# Substitutions in a minibinder against a RelE family toxin

The target is the RelE family toxin component of a bacterial toxin-antitoxin system.

Target sequence: MKFVLARTKKFKKSFKKLHLKDKDEAIYIDVVSKLLNGIPLDKKYKDHLLKGNTEQYKECHLKPDLLLIYRLHKNEVQLIDIGSHSELFE

Starting binder sequence: QLPSFRELFREIGFKRSEALRRVREVSELTGNEESLIALLEPIVYSRDEDPRHAEAFKGFIIEVVRSQ

This is the structural model for those sequences.
């Protein structure tokens, strides 16, 4: 099943500030495309539910310190936020 | 290795066929025009501050999807 992509205002702002490099751009496209197709992510992306979050947000590691926060809701992949661990949680 | 969408867009005349191939590959993964634009548009805006380039990129995506 294919999902529809949605993005929050927070995600758009955070993404713009990242100024992703070319290889990071490719990682972003690959990971989100797999999410949109319901394809499981490779173990290296450490995809998991965020504990203690009632909104069922998930996190995956695009890179060791570049995290994507997202939610699967209805027929949407919702991109919630993106950034380093410190930017997102500290 | 494939060039980035920013590199492809910037060198339109020489790399149009590669840009088409790349957009088609990602289009097959997303399954719809709006999701494809939503996926790729932030990359263009984050690297290129000229809104005319982002609008041209959206038009390019629409042309590719509808020509399939």
């Amino acid at each position: 099943m294919k999902f529809v992509l949605a993005r929050t205002k927070k995600f758009k702002k955070s993404f713009k500030k990242l100024h992703l490099k070319d290889k990071d751009e490719a990682i972003y496209i690959d990971v989100v495309s797999k999410l949109l197709n319901g394809i499981p992510l490779d173990k290296k992306y450490k995809d998991h539910l965020l504990k203690g979050n009632t909104e069922q947000y998930k996190e995956c590691h695009l890179k060791p310190d570049l995290l994507l926060i997202y939610r699967l809701h209805k027929n949407e992949v919702q991109l919630i936020d993106i950034g380093s661990h410190s930017e997102l949680f500290e | 290795q494939l060039p980035s969408f920013r590199e492809l867009f910037r060198e339109i005349g020489f790399k149009r066929s590669e840009a088409l191939r790349r957009v088609r590959e990602v289009s097959e993964l997303t399954g719809n025009e709006e999701s494809l634009i939503a996926l790729l548009e932030p990359i263009v805006y984050s690297r290129d501050e000229d809104p005319r380039h982002a609008e041209a990129f959206k038009g390019f995506i629409i042309e590719v999807v509808r020509s399939q």

All structures and binding effects described here are computed, not measured.

## The binder's helices and connecting loops

The first variant combines R to E at position 6 with V to I at position 26, and it ranks worse than the start. One substitution reverses a charge in helix 1, and the other enlarges a side chain in helix 2. Neither design can be placed reliably on the target, so contacts cannot explain the result.

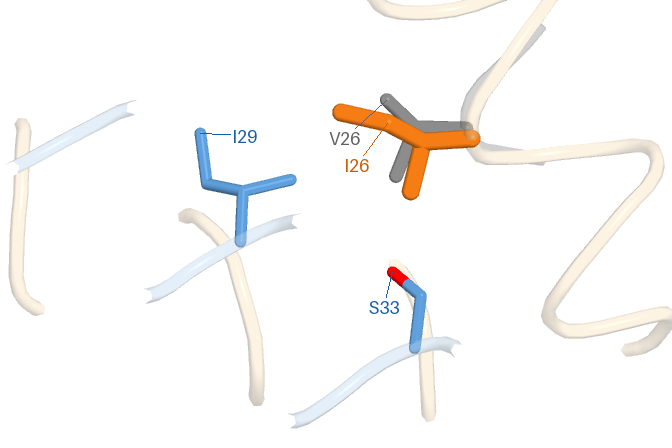
V to I at binder position 26, with the old side chain in gray, the new one in orange, and target residues I29 and S33 in blue. These views use one predicted model apiece and draw its polar contacts as dashes; the text counts only contacts that most of the models share.

With L to N at position 29, predicted affinity stays about the same. A hydrophobic loop residue becomes a polar amide, but the binding geometry is uncertain with either, and the starting sequence is retained.

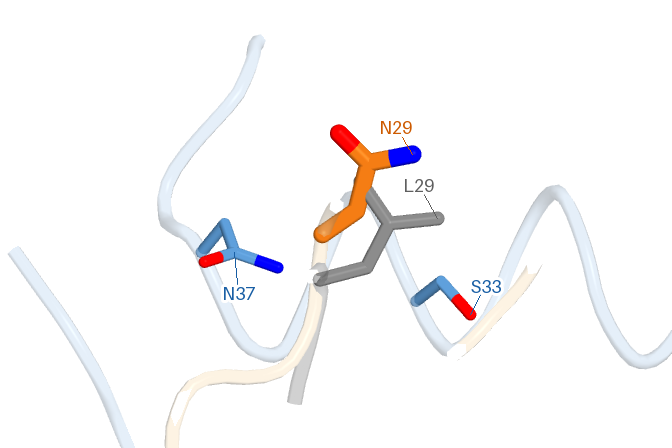
L to N at binder position 29, with target S33 and N37.

S to W at position 35 is predicted to impair binding. A bulky indole may be hard to fit in place of a small hydroxyl in helix 3, though there is still no trustworthy pose to check this against.

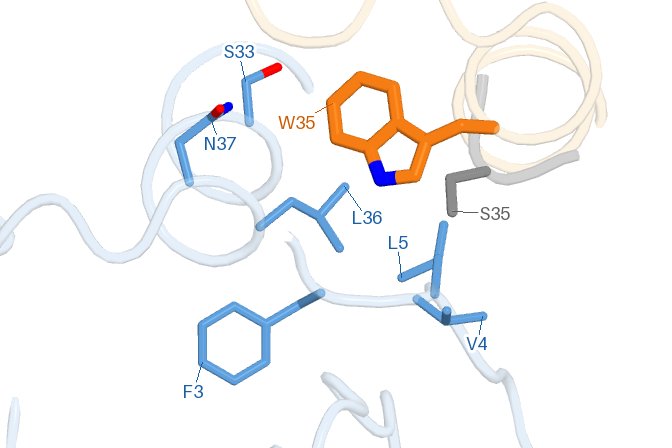
S to W at binder position 35, with target F3, V4, L5, S33, L36 and N37.

Pairing T to V at position 30 with E to P at position 49 gives a variant that ranks better. The binder now takes a defined pose, with V30 resting against target S33 and L36, and P49, in another loop, just grazing target K16. Valine keeps threonine's shape but trades the hydroxyl for a methyl, which plausibly suits a leucine neighbor. Proline removes a negative charge and restricts the backbone. Their contributions cannot be separated here, and both are carried forward in the best design so far.

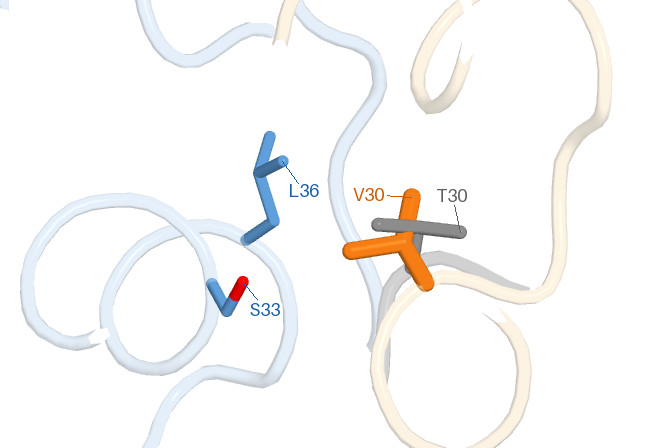
T to V at binder position 30, with target S33 and L36.

## Helix 3 and the residues flanking it

On making L to G at position 39, predicted affinity falls steeply. Binder L39, in helix 3, nestles among target L5, Y28, I29 and V32, and makes a backbone hydrogen bond to target Y28. The glycine variant has no dependable pose. Glycine probably leaves this hydrophobic patch unfilled, and its flexibility may also weaken the helix.

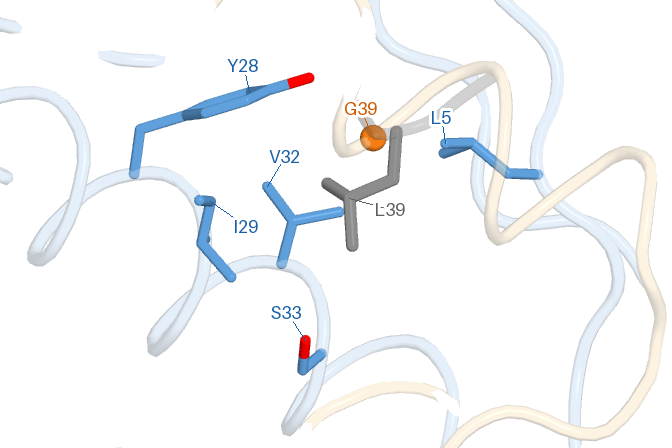
L to G at binder position 39, with the variant laid onto the earlier design's pose beside target L5, Y28, I29, V32 and S33.

V to M at position 30 ranks far worse. Valine's fit against target S33 and L36 gives way to a complex that cannot be modelled with confidence. Methionine is also hydrophobic, but it is longer and more flexible, which suggests that shape matters at this site.

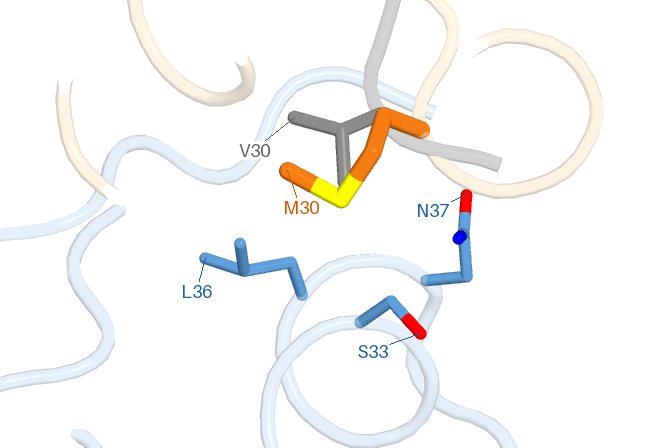
V to M at binder position 30, with target S33, L36 and N37.

P to I at position 49 leaves the ranking essentially unchanged. Proline's faint contact with target K16 disappears, and isoleucine finds no lasting partner. Elsewhere, binder S4 and F5 gain hydrogen bonds to target D22 and E25, while binder R22, V30 and Y45 lose packing against target I29, S33 and K16, respectively. These shifts may offset one another. The best design so far keeps P49.

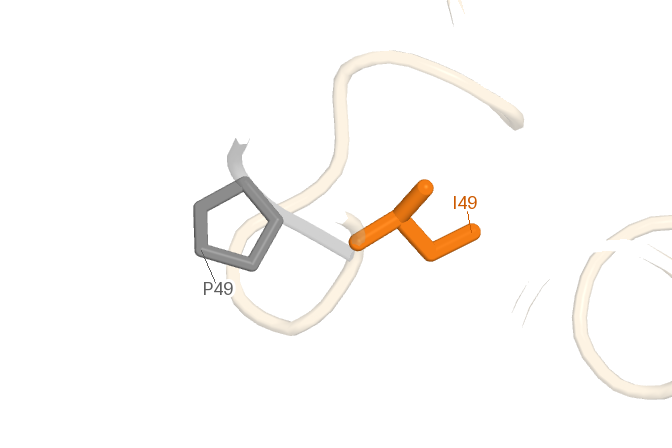
P to I at binder position 49, with the old binder laid onto the new pose and no target residue near enough to draw.

L to F at position 40 is predicted to improve binding greatly. Both side chains lie against target I29, but the aromatic ring offers a broader hydrophobic face. Binder V26 and L29 gain packing against target S33 and N37, and binder E28 gains a backbone hydrogen bond to target K2. Meanwhile, binder P42 and Y45 lose their packing with target R7 and K16. The ring may cover I29 better and settle the binder in a more favorable orientation. F40 joins V30 and P49 in the best design so far.

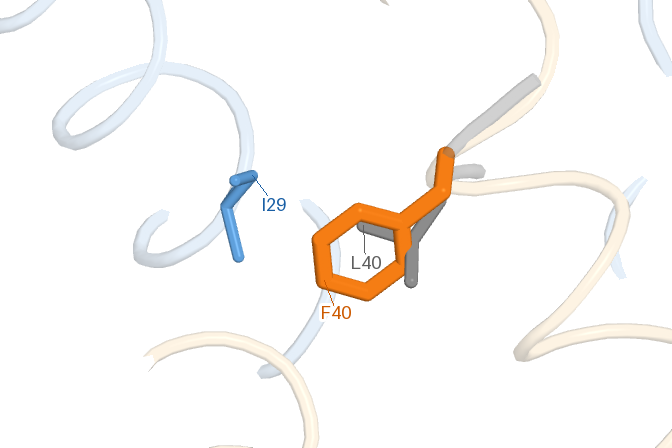
L to F at binder position 40, with target I29.

The variant carrying E to D at position 28 and N to Y at position 32 ranks far worse. Binder D28 retains the backbone hydrogen bond to target K2, and binder L29 adds another. Where N32 only brushes target F3, the tyrosine spreads over target K2, F3 and V4. At the far end of helix 3, however, binder S46 loses its contacts with target F15 and H19. New contacts at one end may lever the other end away, although neither substitution can be blamed alone.

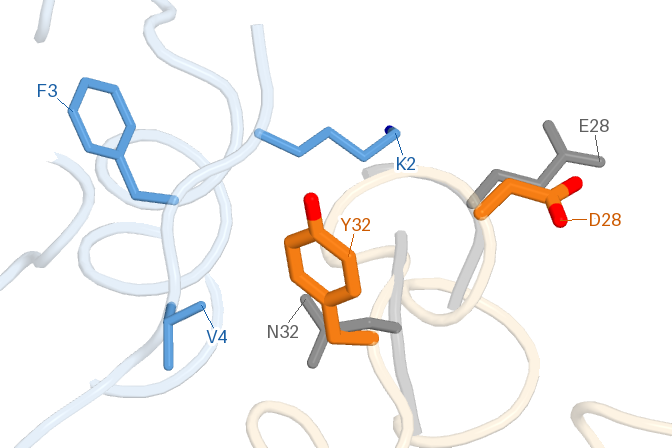
N to Y at binder position 32 and E to D at position 28, with target K2, F3 and V4.

## Along helix 3 and into helix 4

With I to R at position 43, predicted affinity falls sharply. The isoleucine sits against target F15, E25, Y28 and I29, a largely hydrophobic group. Arginine forms salt bridges with target D22 and E25 but keeps only the packing against E25. Binder L39 also loses its hydrogen bond to target Y28, and binder A38 its packing with target L5. The new charge pairs apparently cannot pay for the lost nonpolar contact.

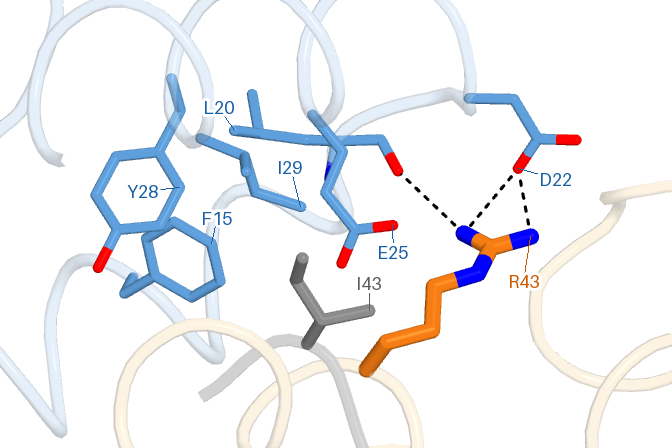
I to R at binder position 43, with target F15, L20, D22, E25, Y28 and I29.

E to R at position 41 is predicted to impair binding severely. The glutamate forms a salt bridge with target R7, whereas arginine puts a second positive charge beside it. Binder V26 also slips off target S33. Turning attraction into repulsion is the likeliest cause.

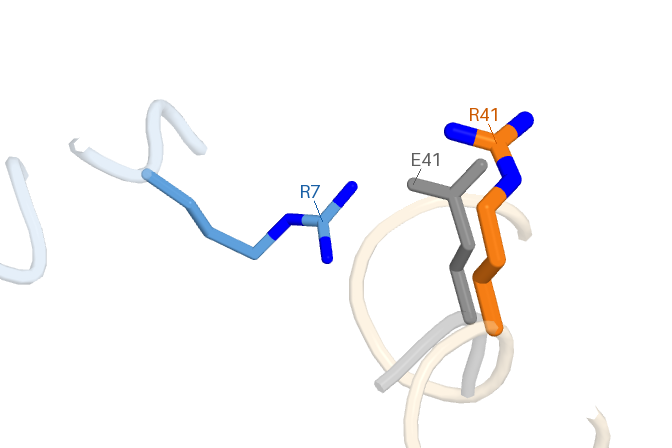
E to R at binder position 41, with target R7.

Y to L at position 45 ranks about level with the best design so far. Either side chain only skims target K16, so the aromatic ring seems dispensable. Binder S35 gains packing against target L5 without evident benefit, and the tyrosine stays.

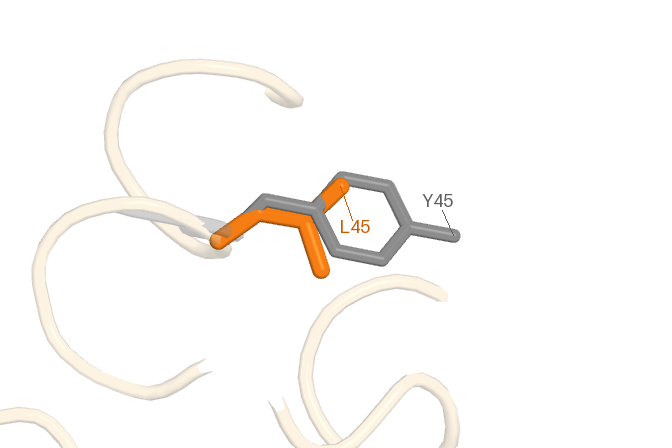
Y to L at binder position 45, with no target residue close enough to show.

I to E at position 62 makes little difference to predicted affinity. Neither side chain at this helix 4 position holds a contact with the target, which probably explains why such a large chemical change is tolerated. It is not carried forward.

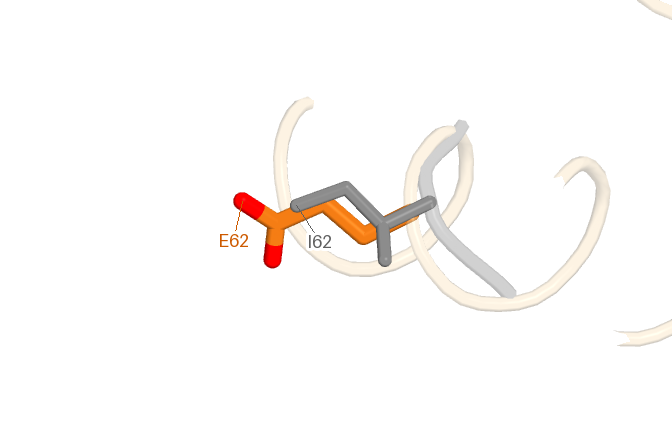
I to E at binder position 62, with no target residue within drawing range.

## From helix 2 through the loop to helix 3

G to Q at position 31 ranks worse. Both residues make only glancing contact with target K2, but the variant loses the packing of binder V26 against target S33 and the hydrogen bond from binder E28 to target K2. Glycine can adopt backbone angles that other residues disfavor, so the loop may need it to position its neighbors.

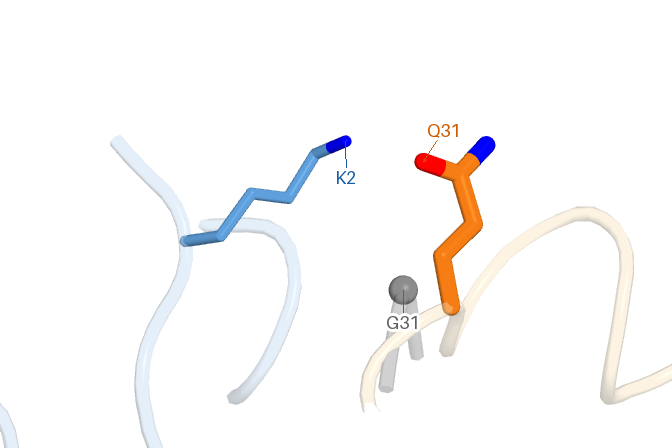
G to Q at binder position 31, with target K2.

After R to L at position 22, predicted affinity holds roughly steady. In this comparison the helix 2 arginine lightly touches target A26 and I29, and leucine only brushes I29. A backbone hydrogen bond appears between binder A38 and target R7 but brings no clear advantage, so R22 remains.

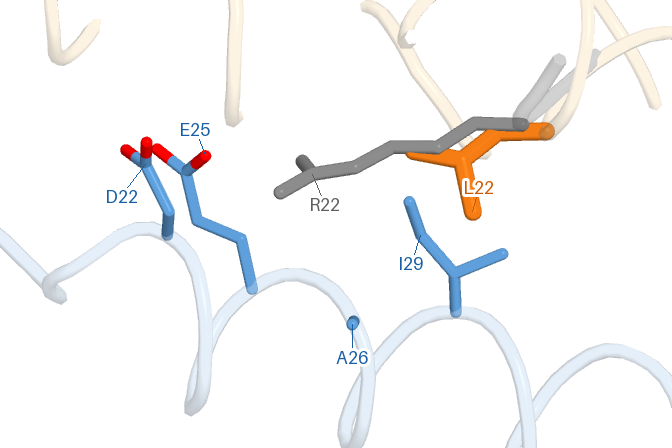
R to L at binder position 22, with target D22, E25, A26 and I29.

With V to A at position 26, predicted affinity rises. Valine presses against target I29 and S33, which alanine hardly reaches. Backbone hydrogen bonds form from binder L29 to target N37 and from binder A38 to target R7, while the one from binder E28 to target K2 is lost. A smaller side chain may let the surrounding backbone sit more snugly. That would fit the worse rank of the earlier isoleucine variant, though it carries a second substitution. A26 becomes part of the best design so far.

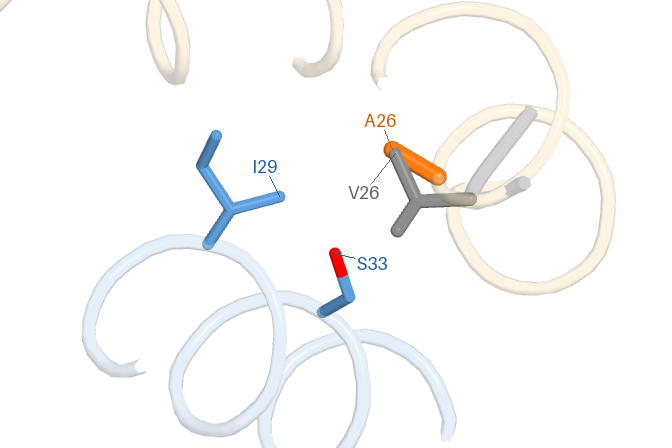
V to A at binder position 26, with target I29 and S33.

Together, S to I at position 35 and L to W at position 39 are predicted to impair binding heavily. Beforehand, binder S35 hydrogen bonds to the backbone of target L5, and binder L39 fills the patch around target Y28 and V32. Afterward, no reliable pose remains. Isoleucine lacks serine's hydroxyl and tryptophan may overfill the patch, so either or both could be responsible.

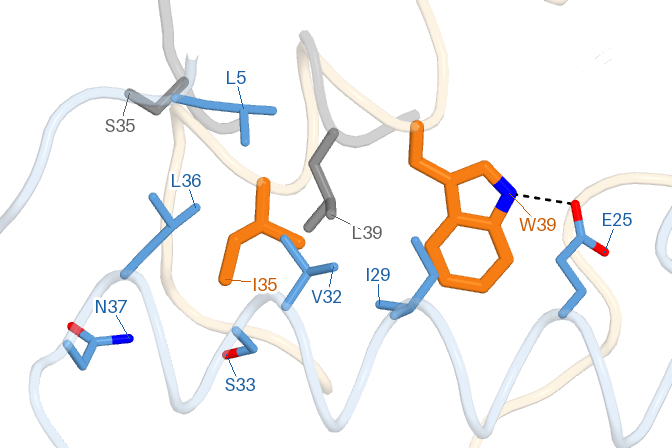
L to W at binder position 39 and S to I at position 35, with target L5, E25, I29, V32, S33, L36 and N37.

L to H at position 29 ranks about the same. Histidine lies against target S33, K34 and N37 just as leucine does, and it also has a hydrogen bond to N37. Along with the neutral asparagine variant, this suggests that the polar surface here accepts varied side chains. Leucine is kept.

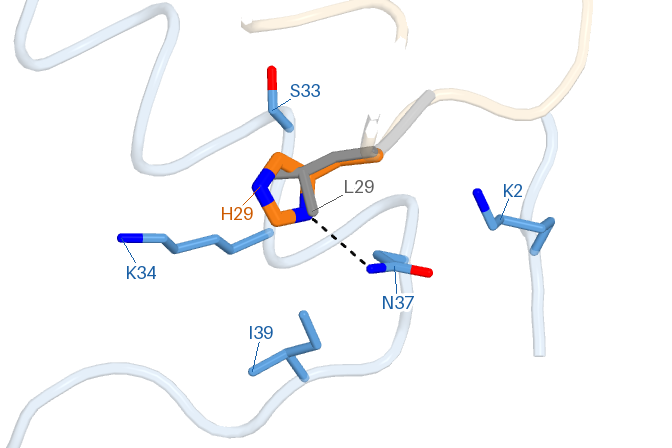
L to H at binder position 29, with target K2, S33, K34, N37 and I39.

V to F at position 30 brings a large fall in predicted affinity. Phenylalanine still contacts target S33 and L36, but the backbone hydrogen bond from binder A38 to target R7 is lost. That alone hardly explains so large an effect. As with methionine, the side chain may simply be too big to let the binder seat well.

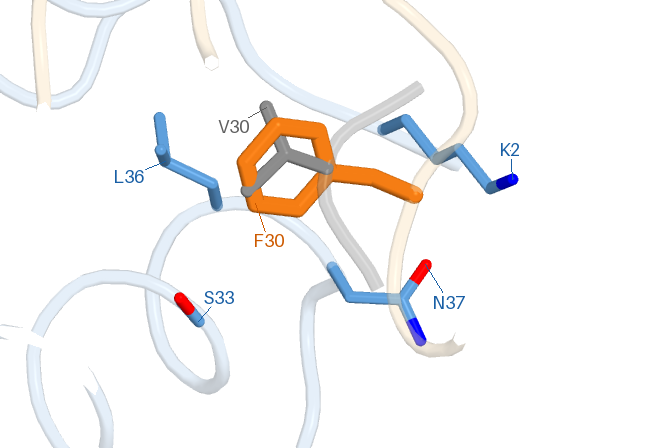
V to F at binder position 30, with target K2, S33, L36 and N37.

## The whole interface

The best design overall carries V to A at position 26, T to V at position 30, L to F at position 40 and E to P at position 49. It ranks far better than the start, and its interface is predicted with confidence.

Final binder sequence: QLPSFRELFREIGFKRSEALRRVREASELVGNEESLIALFEPIVYSRDPDPRHAEAFKGFIIEVVRSQ

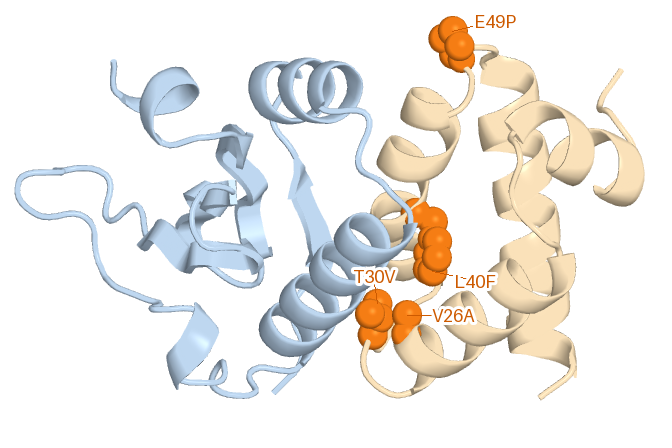
The whole final complex, with the target in pale blue, the binder in pale orange and the side chains that differ from the start as orange spheres.

The predictions favor a binder whose helix 3 covers the hydrophobic surface formed by target L5, F11, F15, Y28, I29 and V32. That means leucine at position 39, an aromatic ring at 40 and a branched nonpolar residue at 43, with binder A38, P42 and S46 extending the contact. Glycine at 39 and arginine at 43 are strongly disfavored, the latter despite its new salt bridges.

Around this core, the models favor matched polar groups, most clearly an acidic residue at position 41 facing target R7, where a positive charge should be avoided. In the final model, binder R47 pairs with target D22 and E25, and binder S35 hydrogen bonds to the backbone of target L5, though neither interaction is tested in isolation. Binder R22 also pairs with target E25, but leucine there ranks similarly in an earlier background.

In helix 2 and the following loop, the predictions favor compact residues: alanine at 26, valine at 30 and glycine at 31. Larger side chains at these positions, or at 35, are best avoided. Positions 29, 45, 49 and 62 tolerate the single substitutions tried, making them the more promising places to adjust other properties while preserving predicted affinity.